Researcher: The target is a bacterial DUF503 domain-containing protein: MIIGTLIMSIHIPASESLKGKRAVLRSPLTRTRNSFNVSIAEVDHLDKWQRATIGVACVNTDQKHANATLDKVVELWNRESDLQILDYDISLETIGLEWS

The starting antibody Fv, numbered sequentially along each chain, is: VH: QVHLEESGGGLVKPGGSLRLSCVASGFTFSNYYMSWIRQAPGKGLEWLSYIYPDSGSTSNADSMKGRFTISRDNARSSLYLQVHSLRVEDTAVYYCARNGPEKKRLPVVPMHWGQGTLVTVSS VL: QSALTQPPSASGTPGQRVTISCSGSSSKGGFLGIHWYQQLPGTAPKLLIYSNDKRPSGVPDRFSGSRSGTSASLAISGLRSEDEADYYCAALEVFTGAVVFGTGTKVTVL

The two are predicted to dock like this:
């Protein structure tokens, strides 16, 4: 079993409130949930108007497919005009299953 | 072609001040995060600051502690570092850098570097 | 205090494979992707690897990066005399958004 994780650090330059931040994040969050078999949420900087940390997780049987899915999530967020990715990290872990 | 040219370094006495400049060409300057990094003689790299494309936001290392101020002039494609209250340990080559191969996808970690400008703090 | 620790030196003969480790410690949320820089003697650093394992255009494929947890590695296959340089890892620290450079590794070609 493969567990893939993605962490994205986000800057939202025109945001002047938490309401403004949520408005910017709503579309990419919704489109990510609808386009990919992943769990996604804002996981840090919740009280910051212009920063967000986005966490993503997926389960797969293949490392290559898990990595490709998370790369596509990064591409979706990279196309957003109202935010900027500061940096990100993708991590893949193999979890052993006892039976065969 | 991306080009970054630092200037404003030189010999200065402790307690003195300098304004370092970096003139950029070969890219749309206003689209990119910019950074200052320094390297003391025989030592490793030390990140000082990056500044967001909109000039309103910065991230600064603790070593700057109110003595150094990063700024940019997008109309002149220029990055600045104002340094005050200089100490002997501030002796270093100061590098200007543009971050990342693509502005939205790439880290704020330096990708294209200038050749650096030497600041020597000595009595 | 967040840190990226590298061995101070590594060496090999021409044609060999040399690897450089980068071990992270962070008091707060860890590091994002690991990046690697080459600094030839008397020159500014150059980006070799970004986001753990990606090569910028113009970097030969004999340079490769990998990561497992808080440890990263740069590999130089087919070592050449022009690879004699200092090598630094770097990453953005998640919580603070600060950039941290590794301690540096001098690679010597014997």
């Amino acid at each position: 079993m493969i567990i893939g994780t993605l962490i994205m650090s986000i800057h939202i330059p025109a945001s002047e409130s938490l309401k403004g931040k949520r408005a910017v994040l709503r579309s990419p969050l919704t489109r990510t949930r609808n386009s990919f078999n992943v769990s996604i949420a804002e996981v840090d900087h919740l009280d910051k108007w212009q920063r967000a940390t986005i966490g993503v997780a997926c389960v797969n049987t293949d490392q290559k497919h898990a990595n490709a899915t998370l790369d596509k999530v990064v591409e979706l967020w990279n196309r957003e005009s109202d935010l900027q990715i500061l940096d990100y990290d993708i991590s893949l872990e193999t979890i052993g299953l006892e039976w065969s | 072609q991306v080009h970054l040219e630092e200037s404003g370094g030189g010999l200065v006495k402790p307690g003195g001040s300098l304004r370092l400049s970096c003139v950029a060409s070969g890219f749309t300057f206003s689209n990119y995060y910019m950074s200052w990094i320094r390297q003391a003689p025989g030592k490793g790299l030390e990140w000082l600051s990056y500044i967001y494309p909109d000039s309103g936001s910065t991230s600064n290392a603790d070593s700057m502690k109110g003595r150094f101020t990063i700024s940019r002039d997008n109309a002149r494609s220029s990055l600045y570092l104002q340094v005050h209250s200089l100490r002997v340990e501030d002796t270093a080559v100061y590098y200007c850098a543009r971050n990342g191969p693509e502005k939205k996808r790439l880290p704020v970690v330096p990708m294209h570097w200038g050749q650096g400008t030497l600041v020597t703090v000595s009595s | 205090q967040s840190a990226l620790t590298q061995p101070p030196s590594a060496s090999g003969t021409p044609g060999q494979r040399v690897t450089i480790s980068c071990s992270g410690s962070s008091s707060k949320g860890g590091f994002l992707g690991i990046h690697w820089y080459q600094q030839l003697p008397g020159t500014a650093p150059k980006l070799l690897i970004y986001s753990n394992d990606k090569r910028p255009s113009g970097v030969p494929d004999r340079f490769s990066g990998s990561r497992s947890g808080t440890s990263a590695s740069l590999a130089i296959s087919g070592l050449r005399s022009e690879d004699e340089a200092d090598y630094y890892c770097a990453a953005l620290e998640v919580f603070t958004g600060a950039v941290v450079f590794g301690t540096g590794t001098k690679v010597t070609v014997l």

Modeller: All structures and binding effects here are computational predictions, not laboratory measurements.

Researcher: What does H:Val109Arg + L:His35Arg do, with H: marking the heavy chain and L: the light?

Modeller: Computed binding goes down. H:Val109 only grazes target Asp87, and L:His35 hydrogen-bonds to it. Both arginines form salt bridges with that aspartate, but L:Gly33 loses its backbone hydrogen bond to target Tyr88. Two long cations may crowd this strand. The starting design stays.

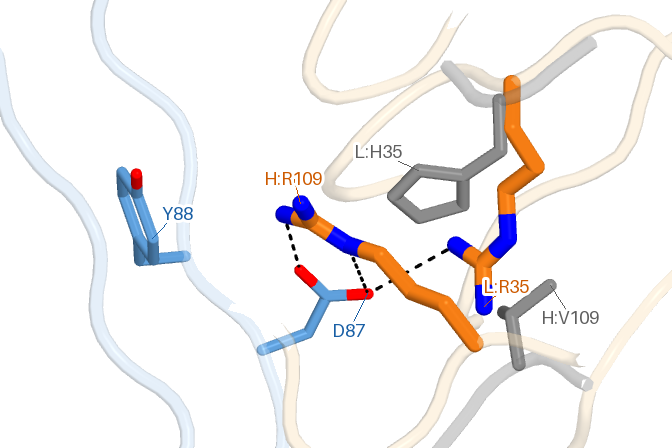
H:Val109Arg + L:His35Arg by target Asp87 and Tyr88, with old side chains gray, new ones orange and target residues blue. Each close-up shows one of several predicted models, with close polar atoms joined by dashes; the description keeps to bonds found in a majority of the models.

Researcher: And L:Gly33Ser + L:Asn52Tyr + L:Gly97Asp?

Modeller: This variant is superior by the score and becomes the running best. In CDR-L1, serine keeps the backbone pairing with target Tyr88 and adds a side-chain hydrogen bond to that backbone. L:Tyr52 preserves the hydrogen bond to target Asp89 and also rests against it. In CDR-L3, where glycine made no lasting contact, L:Asp97 bonds to target His45 and pairs with the positive Arg51. Any of these could contribute.

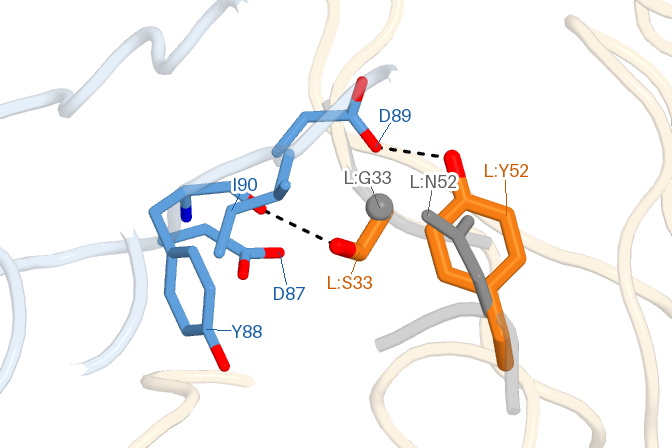
L:Gly33Ser + L:Asn52Tyr beside target Asp87, Tyr88, Asp89 and Ile90.

Researcher: How about H:Lys104Arg + L:Leu32Ile?

Modeller: Computed binding drops sharply, and the complex cannot be placed reliably. H:Lys104 only brushes the target, whereas L:Leu32 nestles against target Ile7, Asp87, Tyr88 and Asp89. Isoleucine branches nearer the backbone and may fit badly there, though either mutation could be responsible.

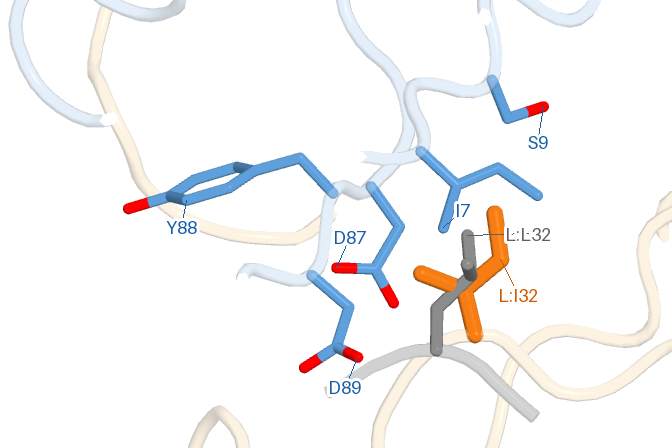
L:Leu32Ile with target Ile7, Ser9 and Asp87 to Asp89.

Researcher: What happens with L:His35Trp + L:Asp97Trp?

Modeller: It is far inferior by the score. L:Trp35 loses histidine's hydrogen bond to target Asp87. L:Trp97 lies against target Ile10, His11, Arg51 and Leu86 but gives up the salt bridge and the His45 bond. H:Val108 also loses its backbone pairing with target Leu86, suggesting that the bulky rings disturb the fit.

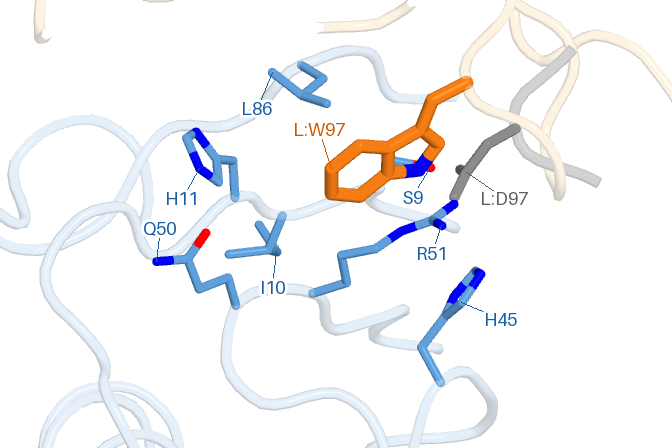
L:Asp97Trp among target Ile10, His11, His45, Arg51 and Leu86.

Researcher: And H:Pro107Thr + L:Leu92Gly?

Modeller: Computed binding falls. In CDR-H3, proline leans on target Asp87, while threonine instead bonds to the backbone of target Ile85 and Leu86. Glycine removes leucine's light touch on target Ser9 and Asp87, and L:Asp97 loses its bond to target His45. Both substitutions add flexibility, which may cost more than the new bonds return.

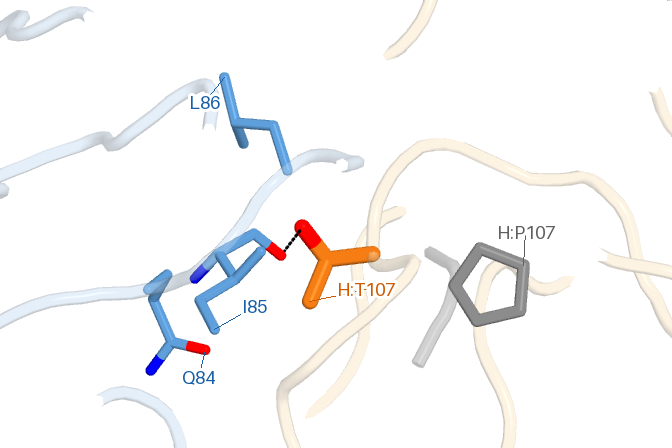
H:Pro107Thr by target Gln84, Ile85 and Leu86, with the old binder laid onto the new pose.

Researcher: What about H:Pro53Ser + L:Val94Ala?

Modeller: Computed binding goes up, and both mutations are carried forward. Neither proline nor serine at H:53 holds a contact with the target. L:Val94 sits against target Thr53, whereas alanine hydrogen-bonds to it through the backbone, perhaps because a smaller side chain allows a closer approach. L:Asp97 loses its bond to target His45, so the contacts only partly explain the gain.

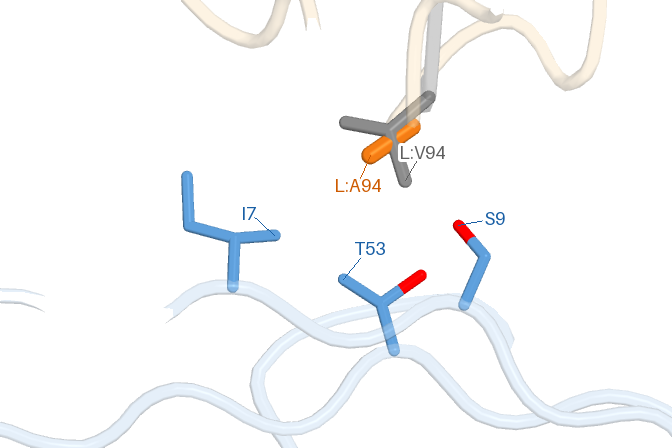
L:Val94Ala near target Ile7, Ser9 and Thr53.

Researcher: How does H:Tyr33Phe + L:Leu92Ser compare?

Modeller: By the score, it is much inferior to the running best. Without the hydroxyl, H:Phe33 still meets target Leu86 but loses both the hydrogen bond and the packing with His11. L:Ser92 drops leucine's faint contacts, and H:Tyr52 lets go of target Arg51. The hydroxyl plausibly matters, but this pair does not isolate it.

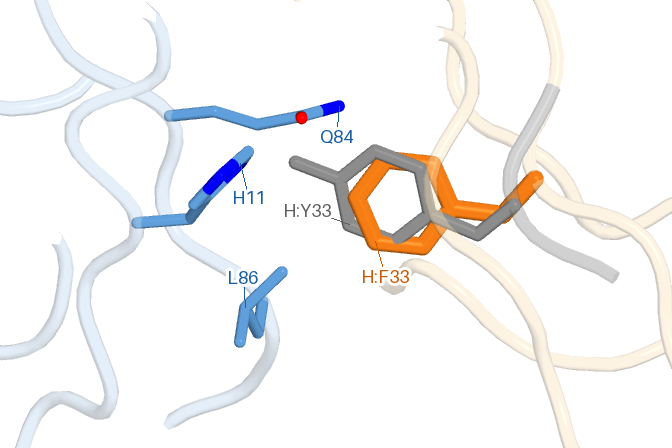
H:Tyr33Phe with target His11, Gln84 and Leu86.

Researcher: And L:Ser33Glu + L:Phe95Lys?

Modeller: Computed binding goes down steeply, with no trustworthy arrangement of the complex. L:Ser33 bonds to the backbone of target Tyr88, between Asp87 and Asp89, where a glutamate could be both crowded and repelled. Lysine also removes the ring that rests on target Asp44.

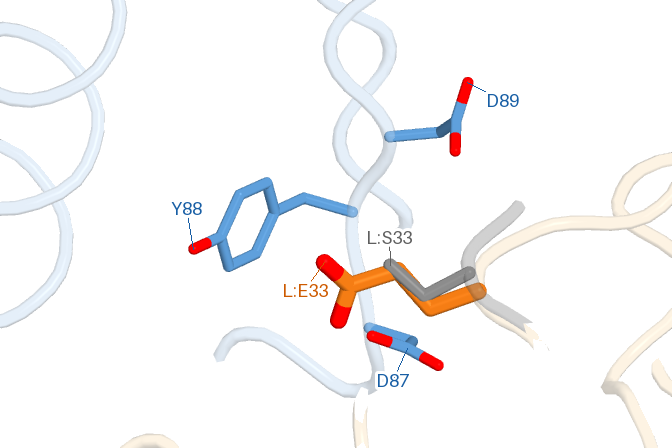
L:Ser33Glu beside target Asp87, Tyr88 and Asp89.

Researcher: What does H:Gly56Thr + H:Thr58Ile give?

Modeller: It gives a new running best, superior by the score. Neither original CDR-H2 residue holds a contact. Now H:Thr56 skims target Gln50, and H:Ile58 lays its hydrophobic side chain against target His11. H:Tyr52 trades target Arg51 for Pro13, H:Ser57 loses its bond to target Gln50, and L:Phe95 and L:Asp97 regain bonds to target His45. Better packing around His11 may underlie the gain.

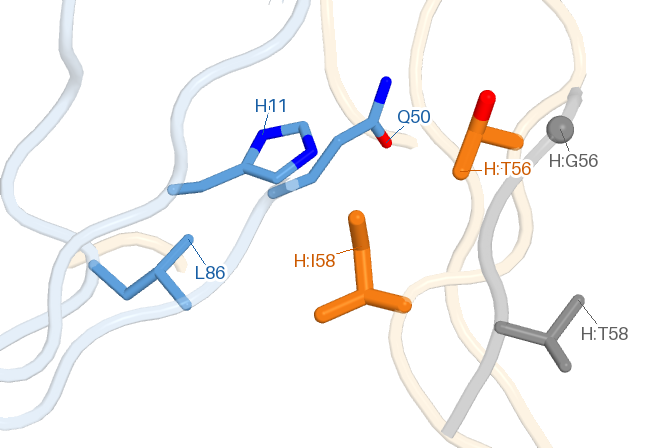
H:Thr58Ile + H:Gly56Thr near target His11, Gln50 and Leu86.

Researcher: How about H:Tyr50Gly + L:Leu32Lys + L:Ser33Val?

Modeller: Computed binding plunges, and the docking becomes uncertain. Glycine deletes a ring that just reaches target Leu86, lysine puts charge where leucine meets target Ile7, and valine lacks serine's hydroxyl for bonding to the target Tyr88 backbone. Their effects cannot be separated.

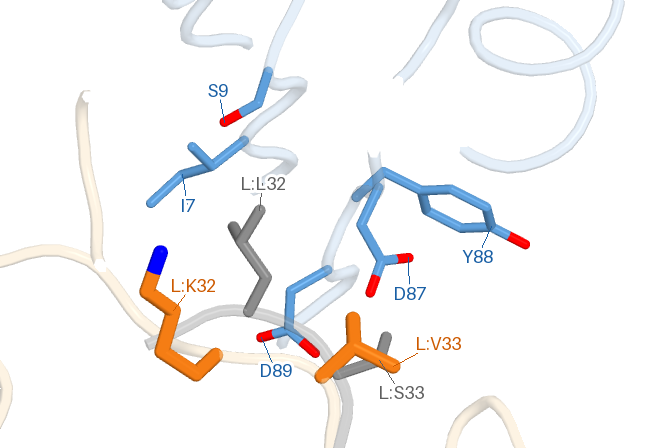
L:Leu32Lys + L:Ser33Val, laid onto the earlier design's pose, by target Ile7, Ser9 and Asp87 to Asp89.

Researcher: And H:Pro107Arg + L:Ser33Tyr?

Modeller: This variant is far inferior by the score, with no dependable binding mode. H:Pro107 and L:Ser33 are compact residues against target Asp87 and Tyr88 respectively. Much larger side chains may hold the loops away from that strand, even though arginine complements its charge.

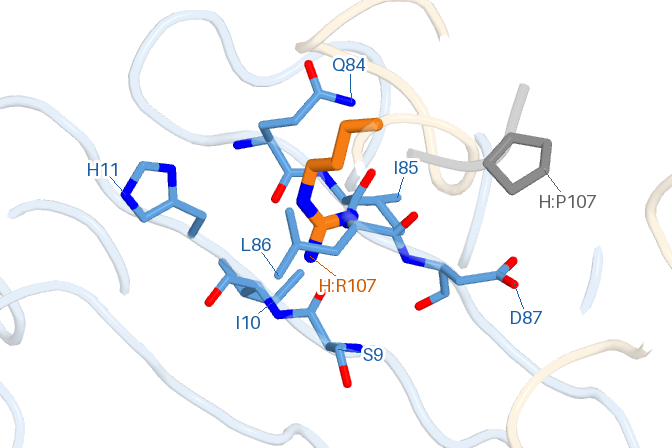
H:Pro107Arg, laid onto the earlier design's pose, near target Ser9 to His11 and Gln84 to Asp87.

Researcher: What about H:Glu102Val + H:Val108Ser?

Modeller: Computed binding is essentially unchanged, so the running best stays. H:Val102 settles against target Gln84, which glutamate hardly reaches. H:Ser108 loses valine's contact with Gln84 but keeps the packing and backbone pairing with target Leu86. That pairing may matter more than the side chain.

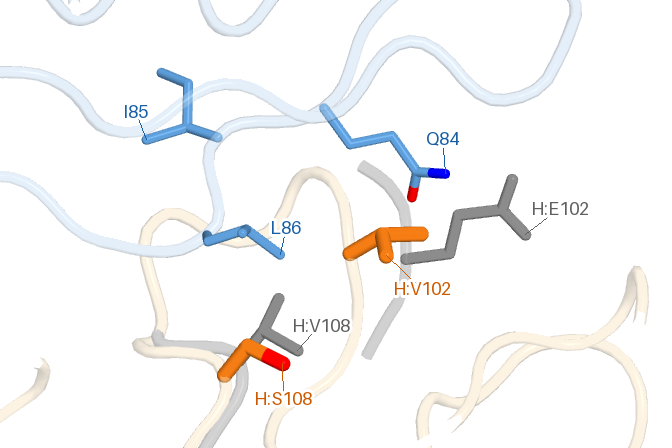
H:Val108Ser + H:Glu102Val by target Gln84, Ile85 and Leu86.

Researcher: And H:Ile58Tyr + L:Tyr52Met + L:Asp97Gln?

Modeller: The score rates it inferior. H:Tyr58 swaps packing against target His11 for a backbone-mediated bond to Arg51, and L:Met52 loses hold of target Asp89. L:Gln97 reaches the backbone of target Ile10 and Ala52 but, being neutral, forfeits the Arg51 salt bridge. The new contacts apparently do not compensate.

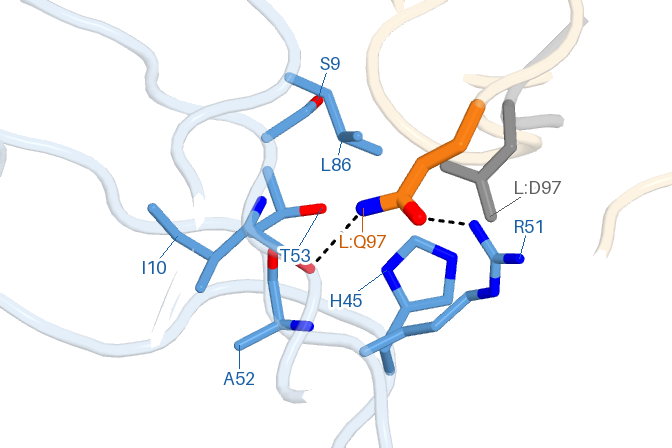
L:Asp97Gln among target Ile10, His45, Arg51 and Ala52.

Researcher: What does H:Glu102Val + H:Lys103Gly do?

Modeller: Computed binding stays about level, and neither mutation is kept. Valine, like glutamate, only brushes target Gln84 here. Glycine retains the backbone-mediated bond to Gln84 but loses lysine's bonds to the backbone of target Glu80 and Leu83 and its contact with Ser81. Those loop contacts seem dispensable in this combination.

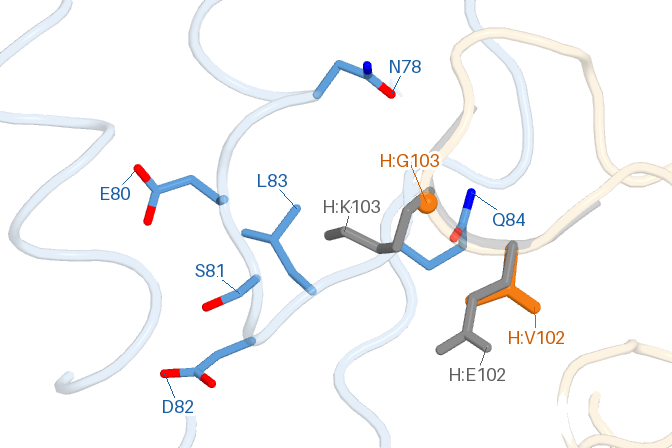
H:Lys103Gly + H:Glu102Val beside target Asn78 and Glu80 to Gln84.

Researcher: And H:Tyr33Val + H:Tyr52Lys + L:Asp97Asn?

Modeller: Computed binding goes far down, leaving the binder's position unresolved. The variant removes both tyrosine rings flanking target His11 and neutralizes the partner of target Arg51. Any of these losses could contribute.

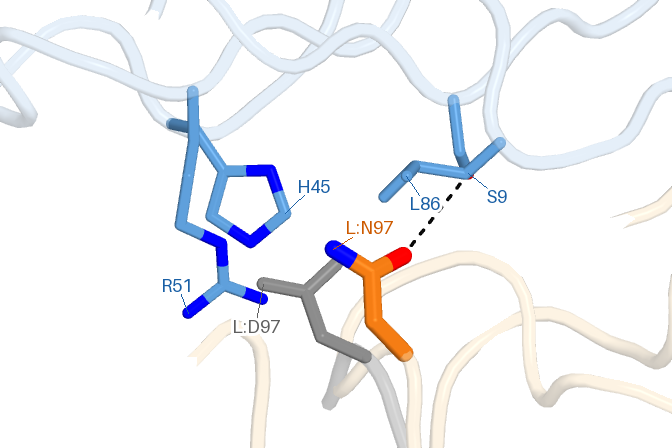
L:Asp97Asn near target Ser9, His45, Arg51 and Leu86.

Researcher: Which design is best overall?

Modeller: The one combining H:Pro53Ser + H:Gly56Thr + H:Thr58Ile + L:Gly33Ser + L:Asn52Tyr + L:Val94Ala + L:Gly97Asp. It is far superior to the start by the score, and its interface is predicted with confidence.

Its sequence is: VH: QVHLEESGGGLVKPGGSLRLSCVASGFTFSNYYMSWIRQAPGKGLEWLSYIYSDSTSISNADSMKGRFTISRDNARSSLYLQVHSLRVEDTAVYYCARNGPEKKRLPVVPMHWGQGTLVTVSS VL: QSALTQPPSASGTPGQRVTISCSGSSSKGGFLSIHWYQQLPGTAPKLLIYSYDKRPSGVPDRFSGSRSGTSASLAISGLRSEDEADYYCAALEAFTDAVVFGTGTKVTVL

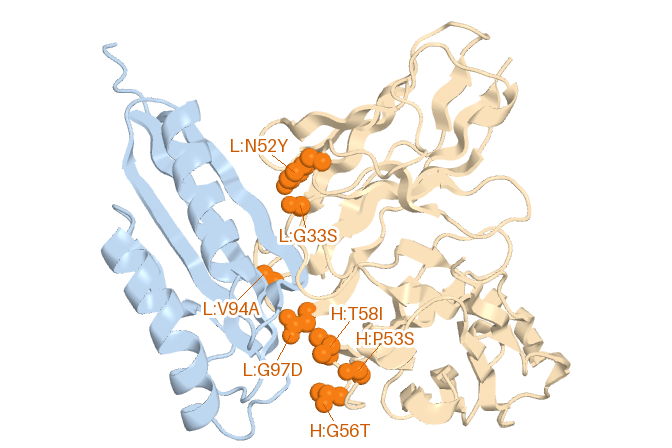
The final complex, with the target pale blue, the binder pale orange and side chains that differ from the start as orange spheres.

Researcher: What does this target want from a binder?

Modeller: The predictions favor a close fit along the target's Gln84 to Ile90 strand, with backbone pairing from H:108 to Leu86 and from a small serine at L:33 to Tyr88. Leucine at L:32 and proline at H:107 supply packing, while L:His35 bonds to target Asp87, and L:Tyr52 and framework L:Arg67 engage target Asp89. H:Arg105 adds salt bridges to Asp71 and Glu75 on the target's helix.

Around target His11, they favor tyrosines at H:33 and H:52 and isoleucine at H:58. Near target His45, Arg51 and Thr53, they favor a small residue at L:94 and aspartate at L:97.

They disfavor bulk at L:33 and L:35, crowding Asp87 with arginines, and giving up the H:Tyr33 hydroxyl or the L:Asp97 charge. Since every variant combines mutations, these preferences for individual positions remain inferences.